The binder covers a surface of β-strands and loops on a putative bacterial sensory transduction regulator from Corynebacterium. This surface includes a hydrophobic patch, a stretch of accessible backbone and a cluster of acidic side chains. All structures and changes in binding described here come from computation, not from measurement.

Target sequence: MSLPAVTIPRIEEMLTSMELKYVTENGAIKVAFDNCLVSIFLYSEPDLMEISTMWRAEISKEHHEAVARLCAEINAEMFFPKMGYHVDDEDDMTVIAEHATPIAAGLTNEQLHECLGATFSQSLMALSKFEEAFPHLVTWEEEGEE

Starting binder sequence: MSRLKKESAKEILRFLMRRVAKKAKRKIIKKKGVSKEEAREIFKEEVKKEFNKVGFTIPEEDLEKIVEENIKKIEEEVKKL

Here is the predicted structure of the unmutated complex.
């Protein structure tokens, strides 16, 4: 017996029911929180719902080793998300929390709600550890005029 | 419904602009002696990069609007150098 397919419109409806604002562009759903940007994308072959959460901080080279070490510590402590990072061609590092859910068999609404909610919650918890360790890398007051 | 989508787009834009403004300012300070026009081009390039990182395509018209809305603030920051 197959469960309902996971589709972009269905995820959008669930986010609305969770009272979360989103934008869909180029097949990816974006949800902004104060300190991060979440991207939800559906892969085919294998069928996965990828939830990727980008921390707001841009991390200069002097912090790379310490940030990478914290990523490893969190990965050892938490079941998910997987903490990683990307370094661009200008040596700026961005921390990314990632979690992929197999969806080939579909999900019930309760399962979809739990996957989204737990992933958001765990991703925000993981990023809070970075904000505790590196509070100076997120400058809320200077940019809070919005 | 379309009103709600416009408000959601503003929140995404706000997040991206916070990162862009911070990165552009840092680059302008690092280079020292940056002209007004050079600062404008640095900012424009950073906006394009940031949107591309998150999979957004920004039309040139909207890019120029964003630059115009922010250029005074960037010029004031350059003057402080």
């Amino acid at each position: 017996m197959s469960l309902p397919a996971v589709t972009i419109p269905r995820i959008e409806e669930m986010l609305t029911s969770m009272e979360l604002k989103y934008v869909t562009e180029n097949g990816a759903i974006k949800v902004a929180f104060d300190n991060c940007l979440v991207s939800i994308f559906l892969y085919s072959e294998p069928d996965l719902m990828e939830i990727s959460t980008m921390w707001r901080a841009e991390i200069s080279k002097e912090h790379h080793e310490a940030v990478a070490r914290l990523c490893a510590e969190i990965n050892a402590e938490m079941f998910f998300p997987k903490m990683g990072y990307h370094v661009d061609d200008e040596d700026d590092m961005t921390v990314i929390a990632e979690h992929a859910t197999p969806i080939a068999a579909g999900l019930t609404n309760e399962q979809l709600h739990e996957c989204l909610g737990a992933t958001f919650s765990q991703s925000l918890m993981a990023l809070s550890k970075f904000e505790e360790a590196f509070p100076h890398l997120v400058t809320w007051e200077e940019e809070g005029e919005e | 419904m379309s009103r709600l989508k416009k408000e959601s787009a503003k929140e995404i834009l706000r997040f991206l602009m916070r990162r862009v403004a911070k990165k552009a300012k840092r680059k302008i300070i690092k280079k020292k002696g940056v002209s007004k026009e050079e600062a404008r081009e640095i900012f424009k390039e950073e906006v394009k990069k940031e949107f591309n990182k998150v999979g957004f395509t920004i039309p040139e018209e909207d890019l120029e609007k964003i630059v115009e809305e922010n250029i005074k603030k960037i010029e004031e920051e350059v003057k402080k150098l």

The 81-residue minibinder meets the target mainly through helix 1. Its Ile12 and Phe15 cover the hydrophobic patch, Arg19 reaches the backbone, and Lys23, Arg26 and Lys27 face the acidic cluster. Helix 2 and the following loop add further contacts. Each design is built on and compared with the template, the best design so far. Substitutions are always in the binder, and target residues are identified as such.

## Design 1

Arg19→Lys, Lys53→Met and Lys73→Arg together have a negative predicted effect. In the template, Arg19 hydrogen-bonds to the backbone of target Trp55, Arg56 and Ala57, and Lys53 forms a salt bridge with target Asp88. Lysine offers fewer hydrogen-bond donors than arginine and methionine has no charge, so either loss could matter, but the new complex is too uncertain to tell.

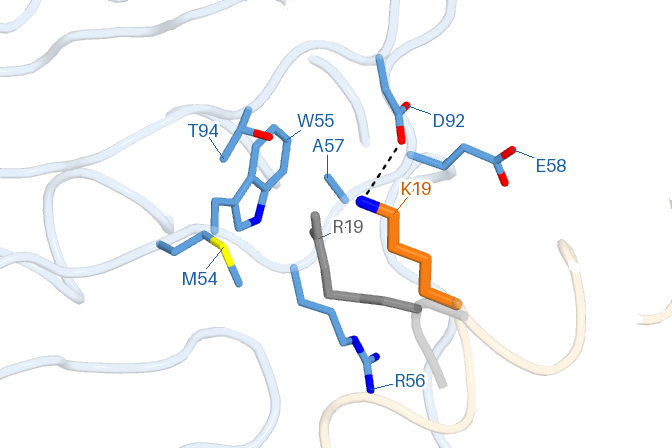
Arg19→Lys is shown near target Trp55, Arg56, Ala57 and Glu58, with the old side chain gray, the new one orange and target residues blue. Each close-up shows one of several predicted models, with close polar atoms joined by dashes; the text counts only contacts that most of the models share.

## Design 2

With Ser8→Ala, Arg18→Leu and Glu46→Leu, predicted affinity rises. Arg18 sits near target Arg56 in the template and Glu46 near target Glu90, so the leucines plausibly relieve like-charge repulsion, although they make little contact themselves. Ala8 gives up a hydrogen bond to the backbone of target Tyr22 but still rests against that residue. This design becomes the template.

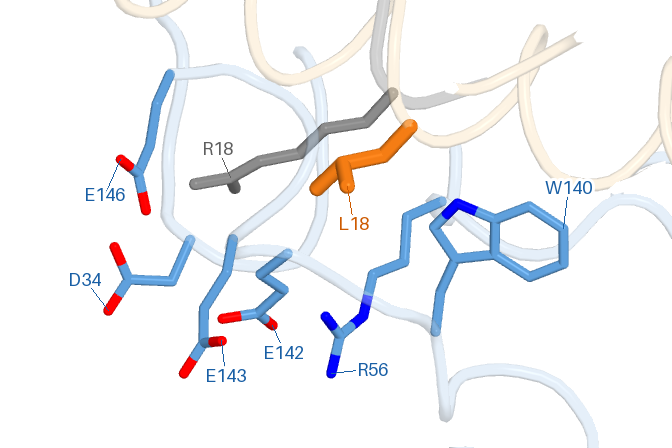
Arg18→Leu is shown with target Asp34, Arg56 and Trp140.

## Design 3

The design carrying Ile12→Val, Arg19→Lys and Lys27→Glu is far inferior by the score. No reliable binding arrangement emerges. Besides altering the Arg19 network and trimming a hydrophobic side chain, it reverses the charge of Lys27, which may turn a salt bridge with target Glu90 into repulsion.

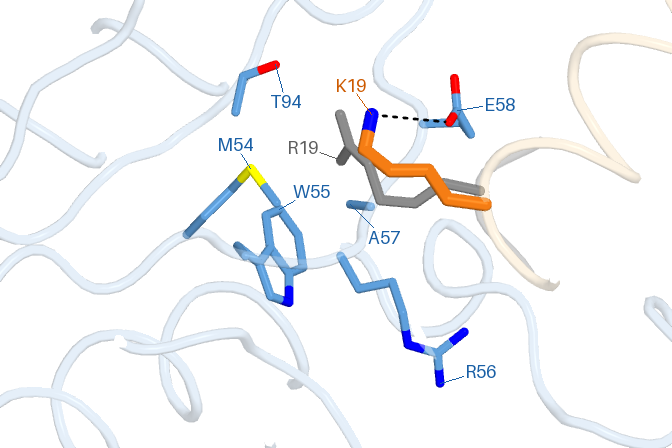
Arg19→Lys appears beside target Met54 through Glu58 and Thr94.

## Design 4

Phe15→Trp, Arg19→Lys and Val54→Ile lower predicted affinity. In the template, Phe15 lies against target Cys36, Leu37, Met54 and Arg56, and Val54 also touches target Leu37. Larger side chains may crowd this patch, but the binder's placement is uncertain, and the loss of Arg19 could equally be responsible.

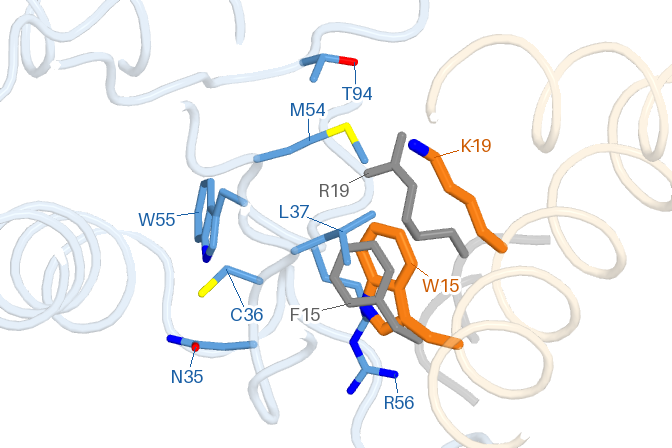
Phe15→Trp and Arg19→Lys are drawn with target Cys36, Leu37, Met54 and Arg56.

## Design 5

The predicted effect of Glu7→Phe, Arg19→Phe and Arg26→Tyr is strongly negative. Glu7 makes little contact in the template, whereas the two arginines form salt bridges with target Glu58 and Asp92. Neutral aromatic rings cannot replace these pairs, which may be why the binder no longer settles into a dependable position.

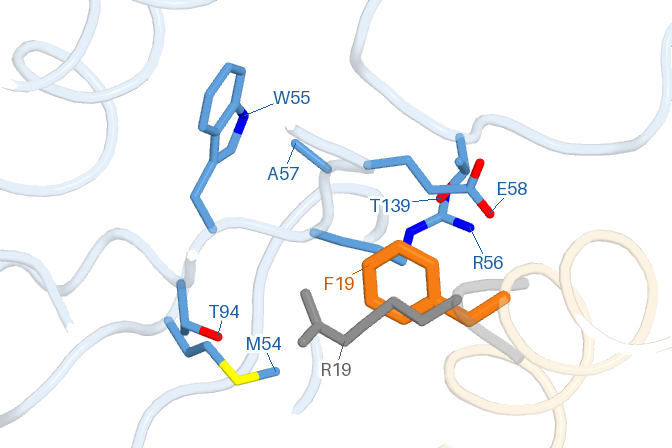
Arg19→Phe is shown near target Trp55, Arg56, Glu58 and Thr94.

## Design 6

Predicted affinity falls with Arg19→Leu, Val54→Trp and Lys73→Asn. Leu19 touches target Arg56 but makes none of the arginine's hydrogen bonds or its salt bridge. The binder shifts, Trp54 spreads over target Leu37, Met54 and Arg56, and Arg26 picks up target Glu58. These new contacts apparently do not compensate for the lost polar network.

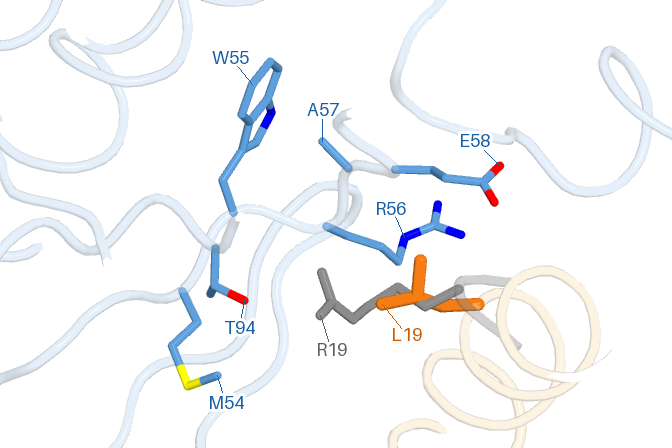
Arg19→Leu is drawn with target Met54 through Glu58 and Thr94.

## Design 7

Lys22→Val, Lys53→Ser and Lys73→Arg give a design that is superior by the score. Position 22 trades a hydrogen bond to the backbone of target Leu137 for packing against target Glu58. Position 53 loses salt bridges with target Glu58 and Asp88, and Arg73 only grazes the target's tail. The new packing may help, but the contacts do not clearly explain the gain. All three substitutions are carried forward.

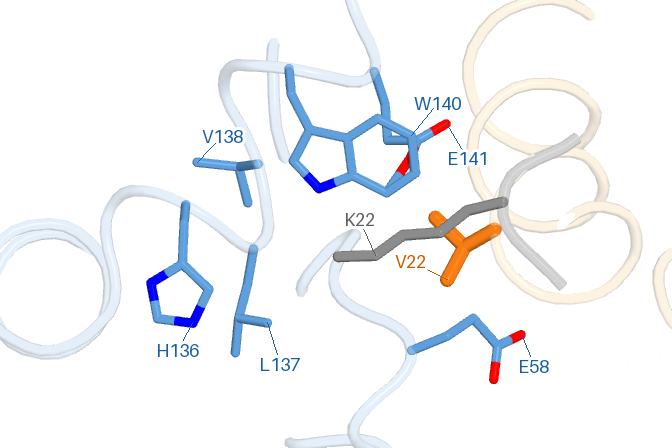
Lys22→Val appears with target Glu58, Leu137 and Trp140.

## Design 8

With Arg14→Pro, Arg19→Asn and Lys49→Glu, predicted affinity falls sharply. The complex cannot be modelled reliably, and each substitution is a possible cause. Proline can distort helix 1, asparagine is probably too short to span the arginine's partners, and Glu49 places a negative charge where lysine pairs with target Glu90.

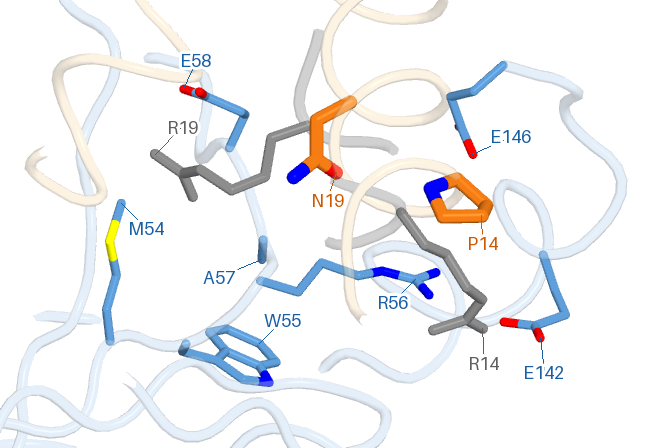
Arg19→Asn and Arg14→Pro are overlaid on the template's pose, with target Arg56, Glu58, Glu142 and Glu146.

## Design 9

Phe15→Tyr, Lys49→Ala and Phe56→Leu have a large negative predicted effect. The binder has no well-defined placement. The added hydroxyl may fit poorly where Phe15 meets the hydrophobic patch. However, the design also removes the Lys49 salt bridge and the Phe56 ring, which lies against target Glu25 and Lys30.

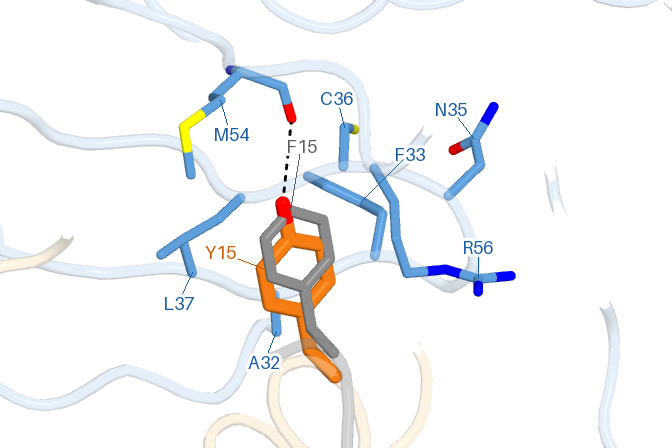
Phe15→Tyr is shown among target Asn35, Cys36, Leu37 and Met54.

## Design 10

The combination of Lys5→Met, Ile12→Met and Arg19→Ile is far inferior by the score. No trustworthy contacts can be read from the model. Lys5 is peripheral in the template, so likelier causes are the altered packing at position 12 and, especially, an isoleucine side chain that cannot hydrogen-bond as Arg19 does.

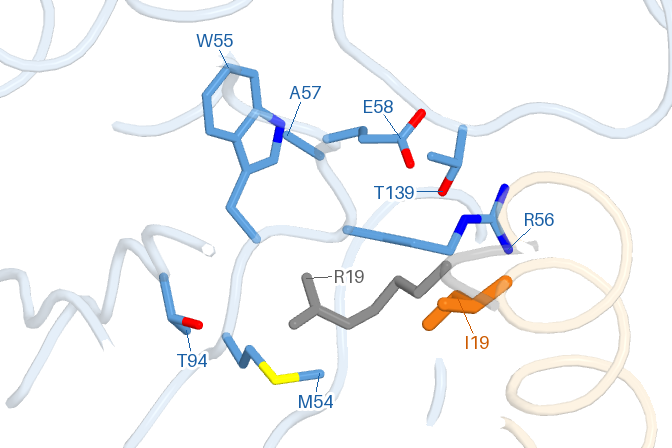
Arg19→Ile appears near target Trp55, Arg56, Ala57 and Glu58.

## Design 11

Predicted affinity falls steeply with Phe15→His, Lys25→Val and Lys27→His. Histidine is more polar than phenylalanine and usually uncharged, so it probably suits neither the hydrophobic patch nor the Lys27 pairing with target Glu90. Lys25, which rests on target Trp140, is also replaced. The modelled complex is too uncertain to distinguish these effects.

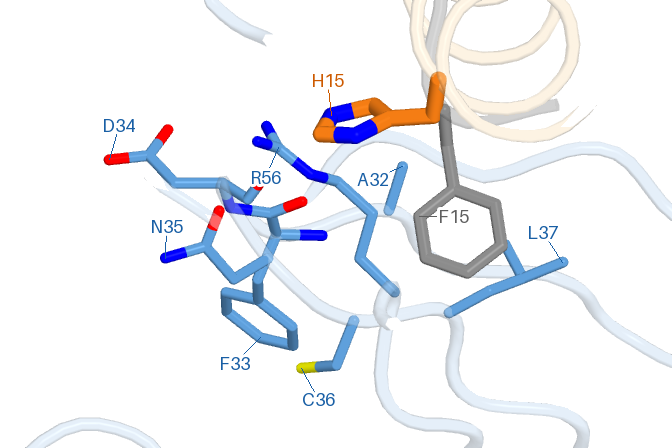
Phe15→His is overlaid on the template's pose beside target Asn35, Cys36, Leu37 and Arg56.

## Design 12

For Ile12→Met, Leu18→Glu and Ala21→Tyr, the predicted effect is negative. Met12 keeps contact with target Lys30 and Leu37 but loses target Val23. Glu18 lies against target Trp140 instead of the leucine's partners, target Arg56 and Glu141, and Tyr21 makes no lasting contact. Val22 also leaves target Glu58, so poorer packing along helix 1 may account for the result.

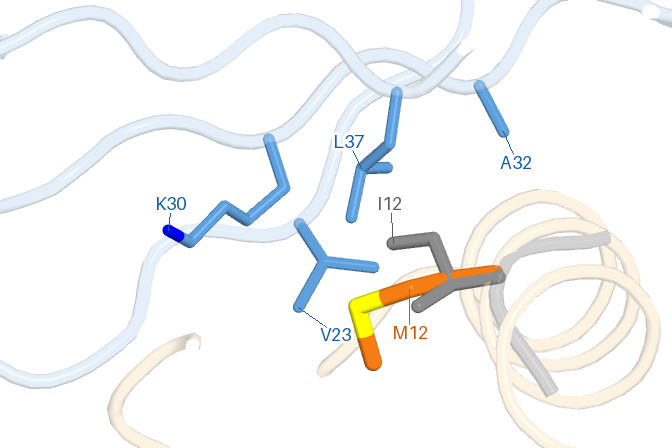
Ile12→Met is drawn with target Val23, Lys30, Ala32 and Leu37.

## Design 13

Leu4→Met, Arg14→Pro and Leu18→Phe make the design inferior by the score. Phe18 retains contact with target Arg56 and reaches target Val138, while positions 4 and 14 lose only glancing contacts. These changes explain little, and strain from a proline within helix 1 is a plausible alternative.

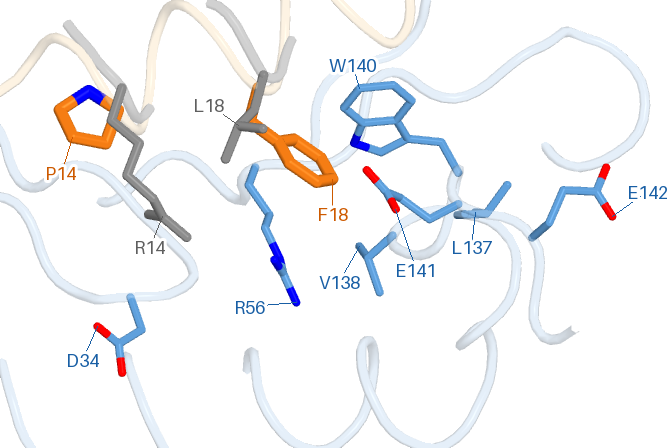
Leu18→Phe and Arg14→Pro are shown with target Asp34, Arg56, Val138 and Glu141.

## Design 14

Arg3→Asp, Leu18→Arg and Val47→Ala have a positive predicted effect. The restored Arg18 now lies against target Trp140, without its earlier close approach to target Arg56. Positions 3 and 47 stay off the interface. Elsewhere, Arg26 gains a hydrogen bond to the backbone of target Glu58, and the Thr57 backbone gains one to target Glu25, while Phe56 loses its packing. The benefit may therefore be indirect. This design is the new template.

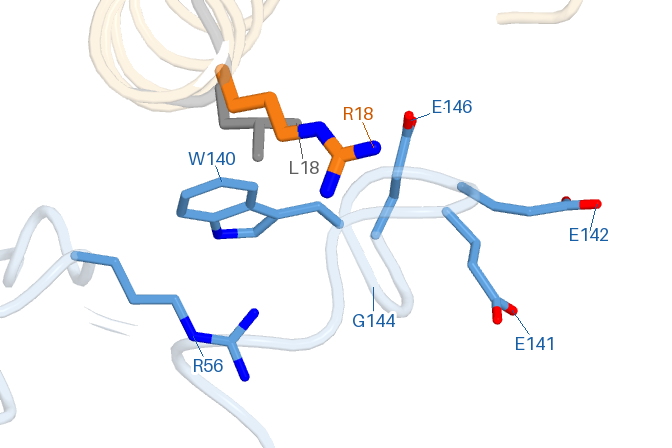
Leu18→Arg appears beside target Arg56, Trp140 and Glu141.

## Design 15

With Ala8→Gly, Arg19→Lys and Leu46→Lys, predicted affinity falls. Lys19 preserves the backbone hydrogen bonds and the salt bridge with target Glu58 but loses the bond to target Thr94 and some packing. Gly8 only brushes the surface that alanine covers, and Arg18 again approaches target Arg56. Together these changes seem to outweigh a new salt bridge between Lys46 and target Glu90.

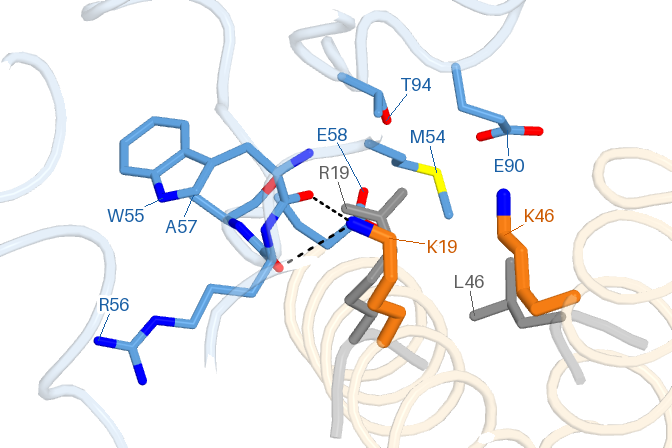
Arg19→Lys and Leu46→Lys are drawn with target Arg56, Glu58, Glu90 and Thr94.

## Design 16

Predicted affinity rises with Lys5→Glu, Ile12→Val and Leu46→Phe. Phe46 packs against target Glu90, where leucine makes no stable contact, and Glu5 remains peripheral. Val12 keeps only target Leu37, but Ala9 now meets target Val23 and Leu16 meets target Leu37, suggesting that the smaller side chain lets its neighbors settle closer. All three substitutions enter the template.

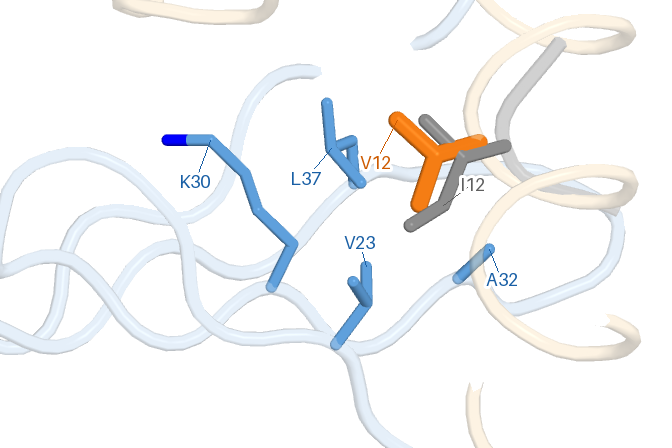
Ile12→Val is shown with target Val23, Lys30, Ala32 and Leu37.

## Design 17

Arg19→Leu, Lys25→Val and Glu77→His yield a design that is far inferior by the score. The binder cannot be positioned with confidence. Neither Lys25 nor Glu77 consistently touches the target in the template, which points to the loss of Arg19's polar contacts, although effects on the binder's own fold remain possible.

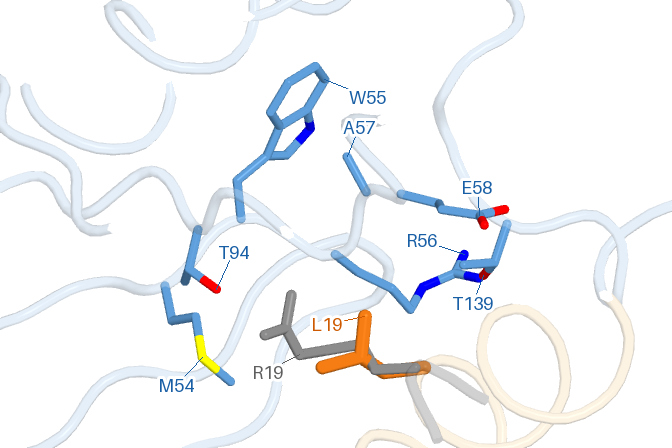
Arg19→Leu appears near target Trp55, Arg56, Glu58 and Thr94.

## Design 18

For Ala8→Ser, Phe15→Gln and Arg19→Leu, the predicted effect is strongly negative. No dependable complex results. Serine is accommodated at position 8 in the starting binder, so the likelier problem is the other pair: a polar side chain at the hydrophobic patch and a nonpolar one at the hydrogen-bonding site.

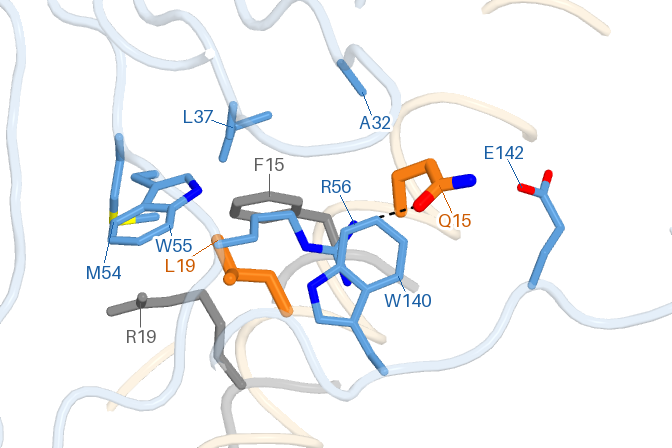
Arg19→Leu and Phe15→Gln are shown with target Leu37, Met54, Trp55 and Arg56.

## The best design and the target's preferences

Design 16 is the best overall and is far superior to the start by the score, with a confidently predicted interface. It carries Arg3→Asp, Lys5→Glu, Ser8→Ala, Ile12→Val, Lys22→Val, Glu46→Phe, Val47→Ala, Lys53→Ser and Lys73→Arg.

Final binder sequence: MSDLEKEAAKEVLRFLMRRVAVKAKRKIIKKKGVSKEEAREIFKEFAKKEFNSVGFTIPEEDLEKIVEENIKRIEEEVKKL

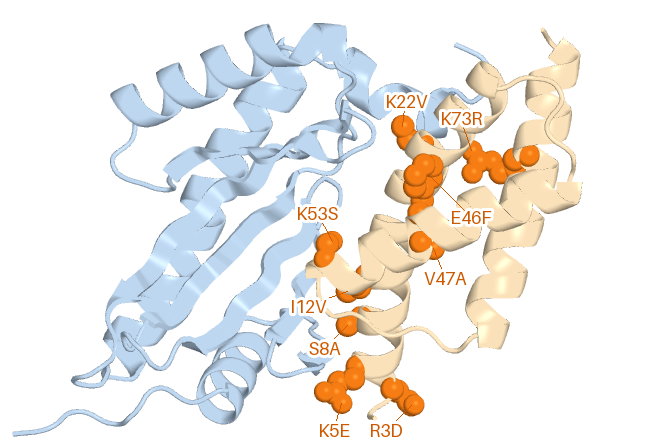
The final complex is shown with the target pale blue, the binder pale orange and side chains that differ from the start as orange spheres.

Because substitutions come in groups, the preference at each position is an inference. The predictions most consistently favor Arg19 and Phe15 on binder helix 1. Arg19 hydrogen-bonds to target Thr94 and the backbone of target Trp55, Arg56 and Ala57, and pairs with target Glu58. Every design that replaces it is inferior, even with lysine. Phe15 covers target Cys36, Leu37, Met54 and Arg56, and designs with a larger or more polar residue there all fare worse.

Around these anchors, the predictions favor compact nonpolar side chains at binder positions 8, 12 and 22, and accommodate a phenylalanine at 46. They also favor keeping the positive charges of Lys23, Arg26, Lys27 and Lys49 opposite target Asp88, Asp89, Glu90 and Asp92. The backbone of Val54, Gly55 and Thr57 completes the interface through hydrogen bonds to target Lys30, Asn26 and Glu25. The predictions disfavor proline within helix 1, added negative charge facing the acidic cluster and, above all, the replacement of Arg19 or Phe15.